The target is a DUF1918 domain-containing protein, possibly just one domain of it. The site is a largely hydrophobic surface of beta strands and adjoining loops, and the binder is a nanobody, numbered sequentially along its chain. Structures and binding effects here are model predictions, so experiments might show something different.

Target: MPITDEDVERRFKLGDRVTKTKGSSWTGRVVGFYSTTLTPIGYAVESENEPGSVQIYPEAALDAAGGRG

Starting nanobody: QVQLQESGGGLVQPGGSLRLSCAASGDTSNILLMGWYRQAPGHQRELVAVKDNGDDAEYTESVKGRFTISRDNARKMVYLQMNSLKPEDTAVYYCNAMRLVFGRRGGYFIQYWGQGTQVTVSS

This is the structural model for those sequences.
């Protein structure tokens, strides 16, 4: 089945555990997605250590943290 | 459940400056991104600038170095300082907010728009 423009490739899915590309032992979970013409692939990430603390990040700012979800 | 009210538009000569303001009210929890878009007659609405709830801002190329977006989290305000204005900046400017809401299948964003404020740059 051909891929359309709506099927933008994302590295992470809802619930994925992520960390900052640069940073220490911080981890969070993907809780949503956003997109603008300036940030085509972006994520909302909730901190594991501070429930309710949500920040947004472009895809390049995140890496997989591993572990189980 | 978020209302956005813009102000600060007007008529200005090329090279002039304006400062747009947008006040958010209602359920402003989890507004993670605010920004400004603009639409000139006969054109599609285009993104101008966005500001997250932290330190990061992004701008469309044509306004870099001339426009500055900022937020006052305590007052629930976002601002657009527009310097060195050009005729091509003429448009209706709209405030936008993206609020994260949690549903059954995780989080999703709802977008809210203001009614717009006219900026006219004319010699």
């Amino acid at each position: 089945m051909p891929i359309t423009d709506e099927d933008v490739e994302r590295r992470f899915k809802l619930g994925d555990r992520v960390t900052k590309t640069k940073g220490s032992s911080w981890t969070g979970r993907v809780v949503g997605f956003y997109s603008t013409t300036l940030t085509p692939i972006g994520y909302a990430v909730e901190s594991e250590n501070e429930p309710g603390s949500v920040q947004i990040y472009p895809e390049a700012a995140l890496d997989a943290a591993g572990g189980r979800g | 459940q978020v209302q956005l009210q813009e102000s600060g538009g007007g008529l200005v000569q090329p090279g002039g400056s304006l400062r747009l303001s947008c006040a958010a009210s209602g359920d402003t929890s989890n507004i993670l991104l605010m920004g400004w878009y603009r639409q000139a007659p006969g054109h599609q609405r285009e993104l101008v600038a966005v500001k997250d709830n932290g330190d990061d801002a992004e701008y469309t190329e044509s306004v870099k170095g001339r426009f500055t977006i900022s937020r006052d989290n305590a007052r629930k305000m976002v601002y657009l300082q527009m310097n060195s204005l050009k005729p091509e900046d003429t448009a209706v400017y709209y405030c936008n907010a993206m609020r994260l809401v949690f549903g059954r299948r995780g989080g999703y964003f709802i977008q809210y728009w203001g009614q717009g404020t006219q900026v006219t740059v004319s010699s």

All mutations are in the binder, and each step is built on and compared with the current lead, initially the starting nanobody.

The first step is L32E+R105Y. L32, in CDR1, rests on target V54 and I56, while R105, in CDR3, grazes target L14. The pair is predicted to be strongly deleterious. The model cannot place the variant confidently, perhaps because glutamate brings charge to a nonpolar patch.

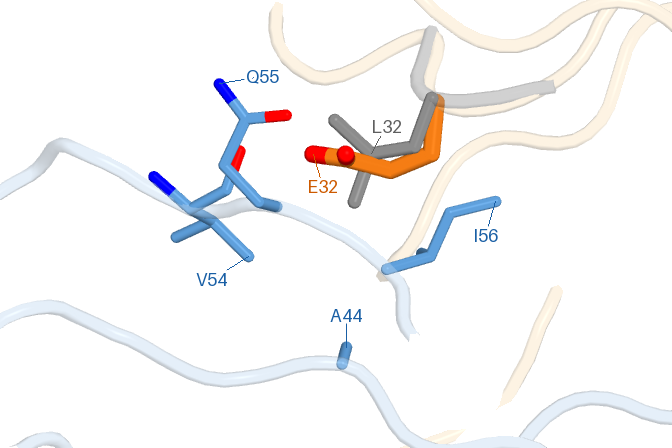
L32E near target V54 and I56, overlaid on the earlier pose, with the old side chain gray, the new one orange and target residues blue. Only one of the repeated predictions is pictured each time, with dashes for its possible hydrogen bonds; the text goes by what most predictions agree on, which may be fewer bonds.

Next comes L33Y+F109R. CDR1's L33 lies against target Y34 and I56, and CDR3's F109 against target F33, Y34 and A44. Binding becomes far less likely, by the model. No reliable pose emerges: tyrosine may crowd its neighbors, and arginine may suit the aromatic patch poorly.

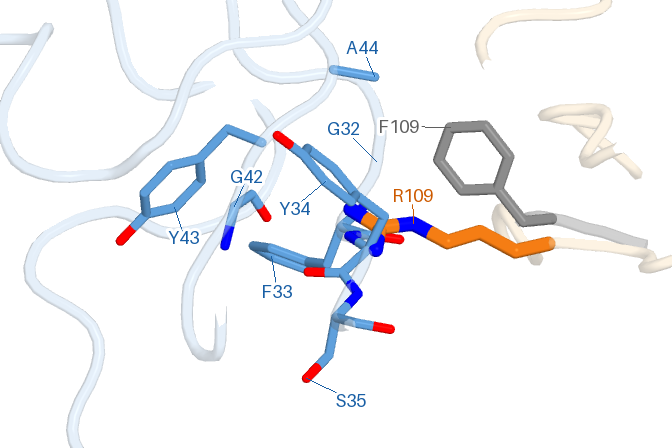
F109R near target F33, Y34 and A44, overlaid on the earlier pose.

N53L+Y59R alters CDR2, where N53 brushes target V54 and Q55, and Y59 brushes target L38. The predicted effect is very harmful. The variant's placement is uncertain, which such light original contacts do not explain.

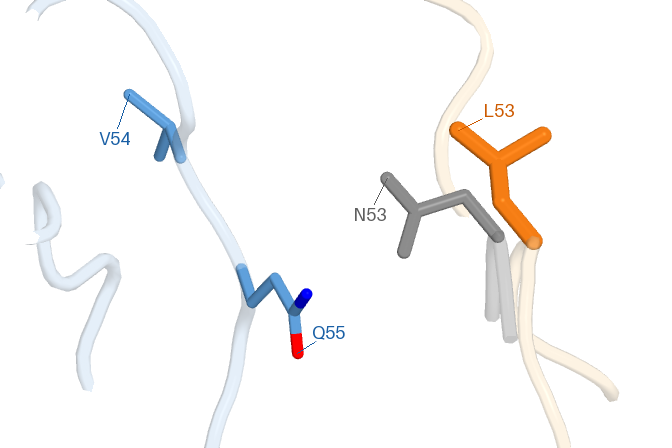
N53L beside target V54 and Q55.

Y59Q+F109L replaces the tyrosine bordering target L38 and the ring lying on target F33, Y34 and A44. This is predicted to be highly deleterious, with no dependable pose. Leucine keeps the hydrophobicity but lacks a flat face, so shape may matter at 109, although Y59Q could be responsible.

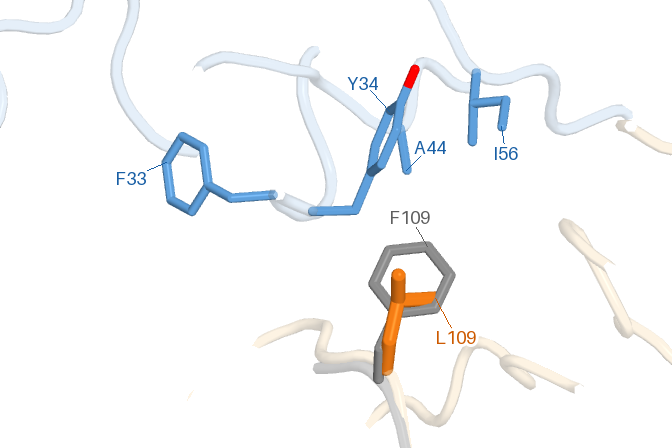
F109L near target F33, Y34 and A44, overlaid on the earlier pose.

In E58S+F102A, CDR2's E58 starts out touching target L38 and hydrogen bonding to target T39, while CDR3's F102 covers target V31. By the model, the variant is much less likely to bind. Its position is unresolved, plausibly because both shorter side chains give up packing surface.

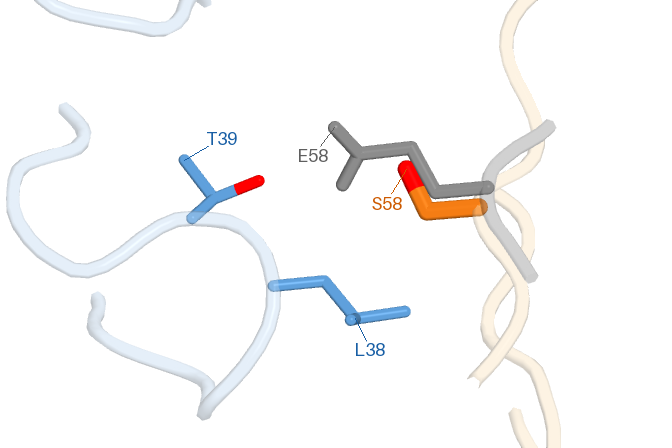
E58S beside target L38 and T39.

L33I+N53F changes the leucine on target Y34 and I56 and the asparagine skimming target V54 and Q55. The prediction is severely harmful, and no convincing complex forms. Isoleucine branches closer to the backbone and may fit differently, or the new ring may be hard to accommodate.

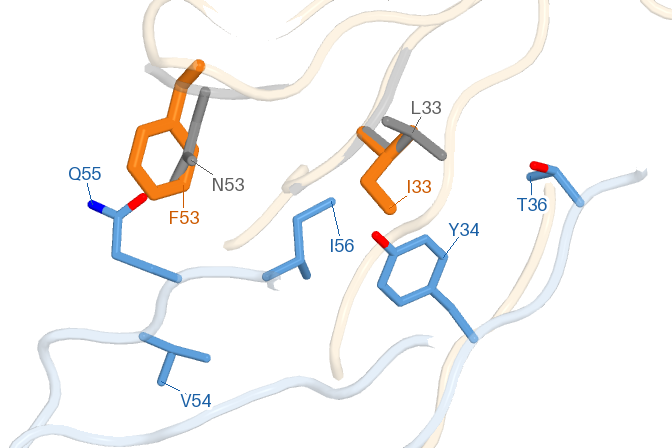
L33I+N53F near target Y34, V54, Q55 and I56, overlaid on the earlier pose.

N53D+F109L revisits the light contact with target V54 and Q55 and the ring on target F33, Y34 and A44. A strongly deleterious effect is predicted, without a trustworthy pose. F109L has now fared badly with different partners, which casts suspicion on losing the ring without isolating it.

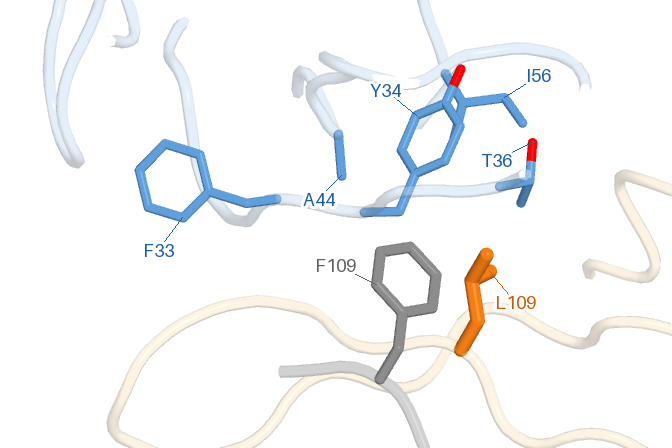
F109L among target F33, Y34, A44 and I56.

E58R+L100M replaces the glutamate contacting target L38 and T39 and the CDR3 leucine resting on target A44. The combination is predicted to be neutral, so the current lead stays. R58 lies against target L38 and P58 without the T39 hydrogen bond, M100 keeps the A44 contact, and framework L47 loses touch with target T36. New packing may offset the losses, and negative charge at binder position 58 appears dispensable.

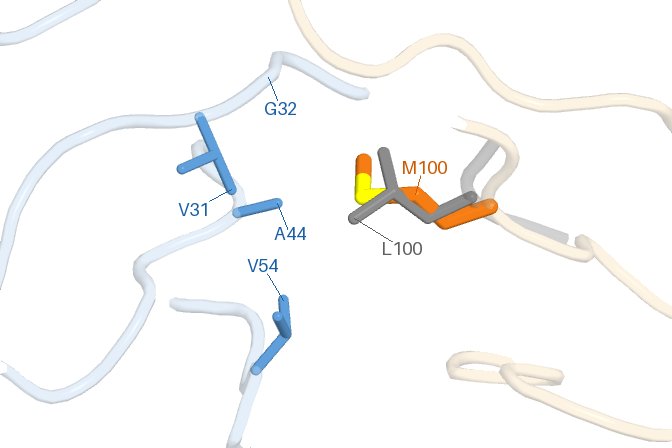
L100M near target V31, A44 and V54.

L32V+R105K shortens the leucine on target V54 and I56 and swaps the arginine at the edge of target L14. The variant is far less likely to bind, by the model, and cannot be positioned reliably. Both swaps are conservative, but valine may lack the reach to cover the patch.

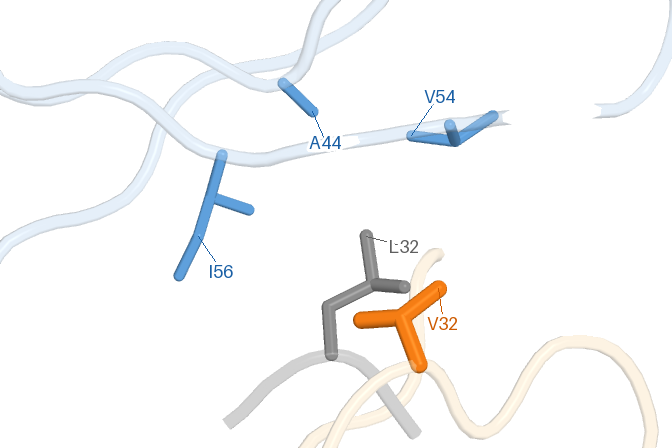
L32V near target V54 and I56.

D52S+Y59N changes CDR2's D52, which sits against target I56, and the tyrosine grazing target L38. It is predicted to be very harmful, leaving the pose in doubt. These residues might help shape CDR2, but their contacts offer no clear explanation.

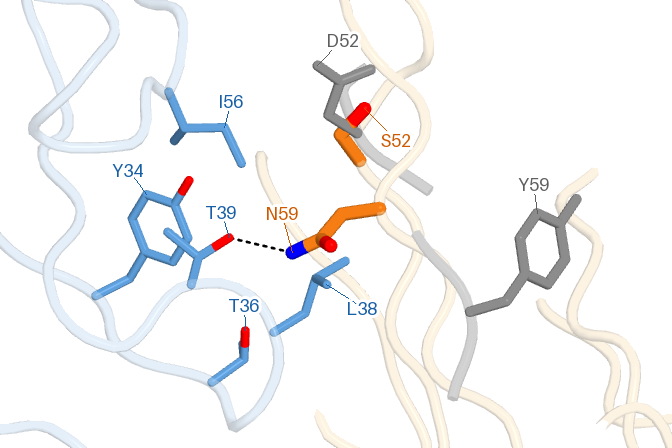
D52S+Y59N near target L38, T39 and I56.

D52S+L100A trims the side chains on target I56 and A44, respectively. The model predicts a heavily deleterious effect and finds no secure placement. Alanine may leave a gap that leucine or methionine fills, though D52S also appeared in the previous setback.

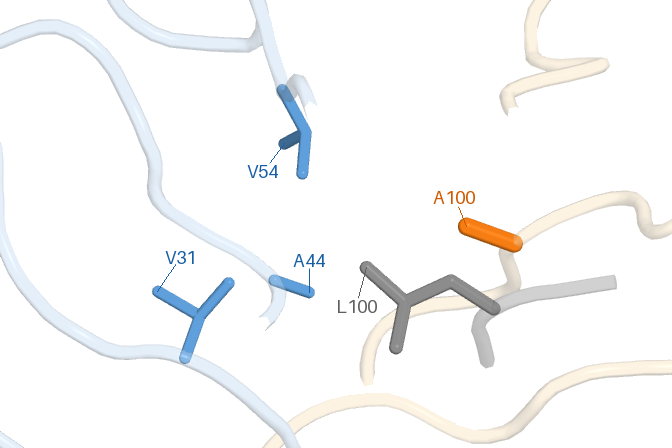
L100A near target V31, A44 and V54.

D52E+N53H alters neighbors that meet target I56 and, lightly, V54 and Q55. Predicted binding becomes much less likely, with no credible pose. Glutamate preserves the charge, so geometry at 52 may matter, unless histidine is the cause.

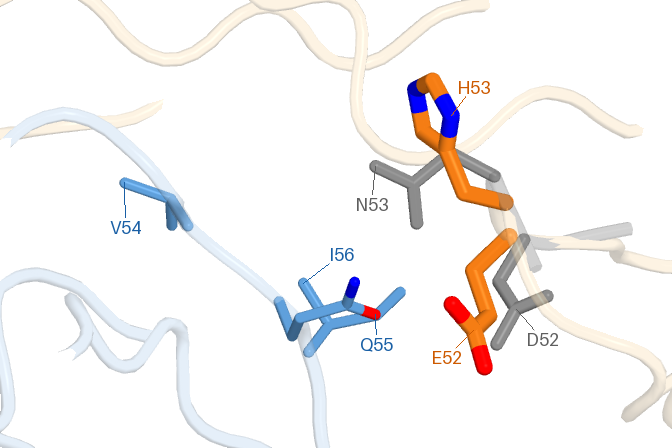
D52E+N53H beside target V54, Q55 and I56.

G103R+G106V adds side chains in CDR3, where G103 has no persistent target contact and G106 only skims target L14 and V31. The pair is predicted to be beneficial and becomes the current lead. V106 now rests on L14, while R103 still makes no lasting contact. Added hydrophobic packing is a plausible reason, though replacing either glycine could also stiffen the loop.

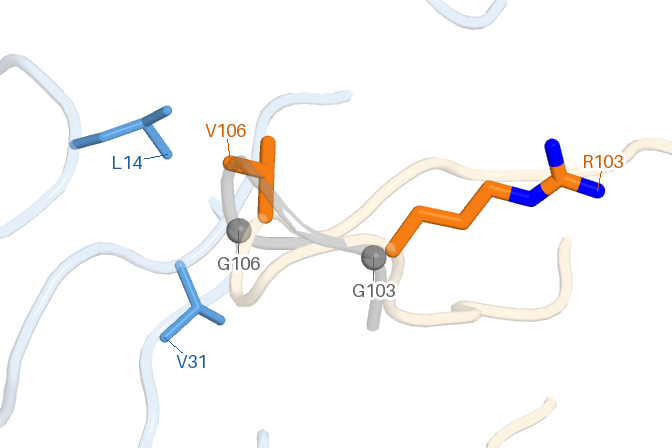
G103R+G106V with target L14 and V31.

E58Q+V106F changes the glutamate on target L38 and T39 and the new valine on target L14. This variant is more likely to bind, by the model, and takes over as the current lead. Q58 keeps the L38 packing and T39 hydrogen bond, and F106 spreads across target L14, G15 and V31, although binder L100 loses a contact with target V54. The ring's wider coverage probably helps, but removing the charge at 58 may contribute.

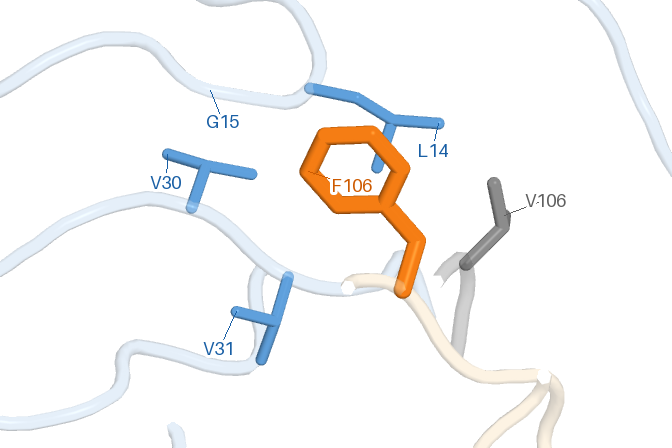
V106F near target L14, G15 and V31.

D52F+Y108K replaces the aspartate against target I56 and a CDR3 tyrosine without stable target contact. The predicted outcome is strongly harmful, and the pose is unreliable. As with earlier replacements at 52, local geometry may be disturbed, or Y108 may support its own loop.

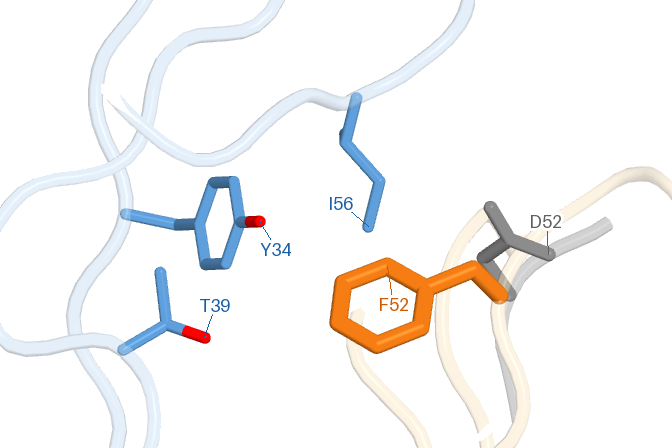
D52F near target Y34, T39 and I56.

M98Q+F106H alters CDR3's M98, which brushes target Y34, S35 and T36, and the ring covering target L14, G15 and V31. It is predicted to be highly deleterious, with no well-defined complex. Both replacements are more polar, and histidine may be a poor match for that nonpolar patch.

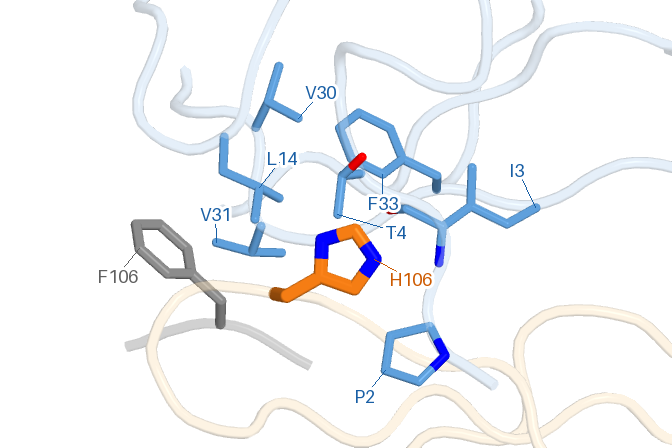
F106H near target L14, V30 and V31, overlaid on the earlier pose.

L32Q+F106L changes the leucine on target V54 and I56 and the phenylalanine on target L14, G15 and V31. By the model, binding is far less likely, and no pose is convincing. Since glycine and valine both allowed a pose at 106, losing leucine at 32 is the likelier cause, though this remains an inference.

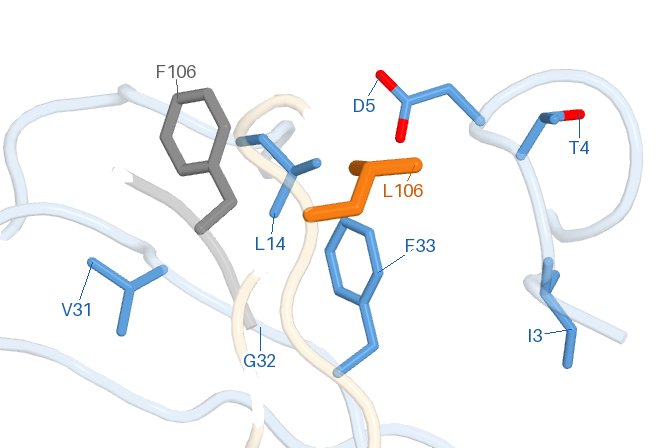
F106L near target L14 and V31, overlaid on the earlier pose.

The best design overall carries E58Q+G103R+G106F relative to the start. By the model, it is far more likely to bind than the starting nanobody, and its interface is confidently predicted.

Final nanobody: QVQLQESGGGLVQPGGSLRLSCAASGDTSNILLMGWYRQAPGHQRELVAVKDNGDDAQYTESVKGRFTISRDNARKMVYLQMNSLKPEDTAVYYCNAMRLVFRRRFGYFIQYWGQGTQVTVSS

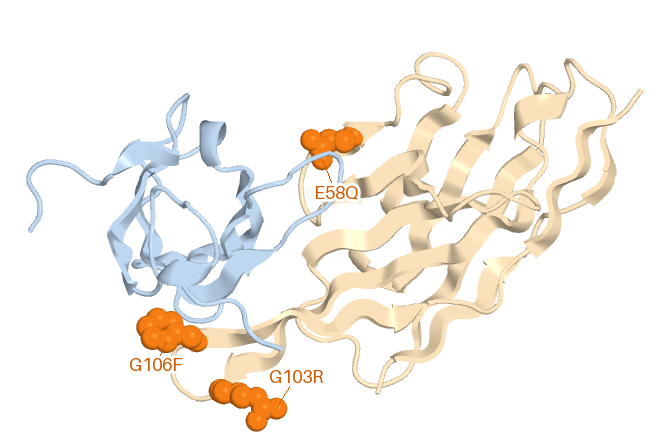
The final complex, with the target pale blue, the binder pale orange and side chains that differ from the start as orange spheres.

For this target, the predictions favor broad, well-fitted hydrophobic packing. Binder L32 and L33 cover target V54, I56 and Y34, L47 meets target T36 and L38, and leucine or perhaps methionine at 100 covers target A44. Phenylalanine is favored at 109 against target F33, Y34 and A44, at 102 against V31 and V54, and at 106 against L14, G15 and V31. Among polar features, they favor keeping binder D52 against target I56, the backbone hydrogen bond from binder G107 to target V31, and a long side chain at 58, such as glutamine, that lies on target L38 and hydrogen bonds to T39.

The predictions argue against shrinking the core hydrophobic side chains or making them polar, and against assuming that conservative swaps or changes at binder D52, N53 and Y59 are harmless. Because mutations always came in pairs, these preferences are inferred from patterns, and none is established for a single position.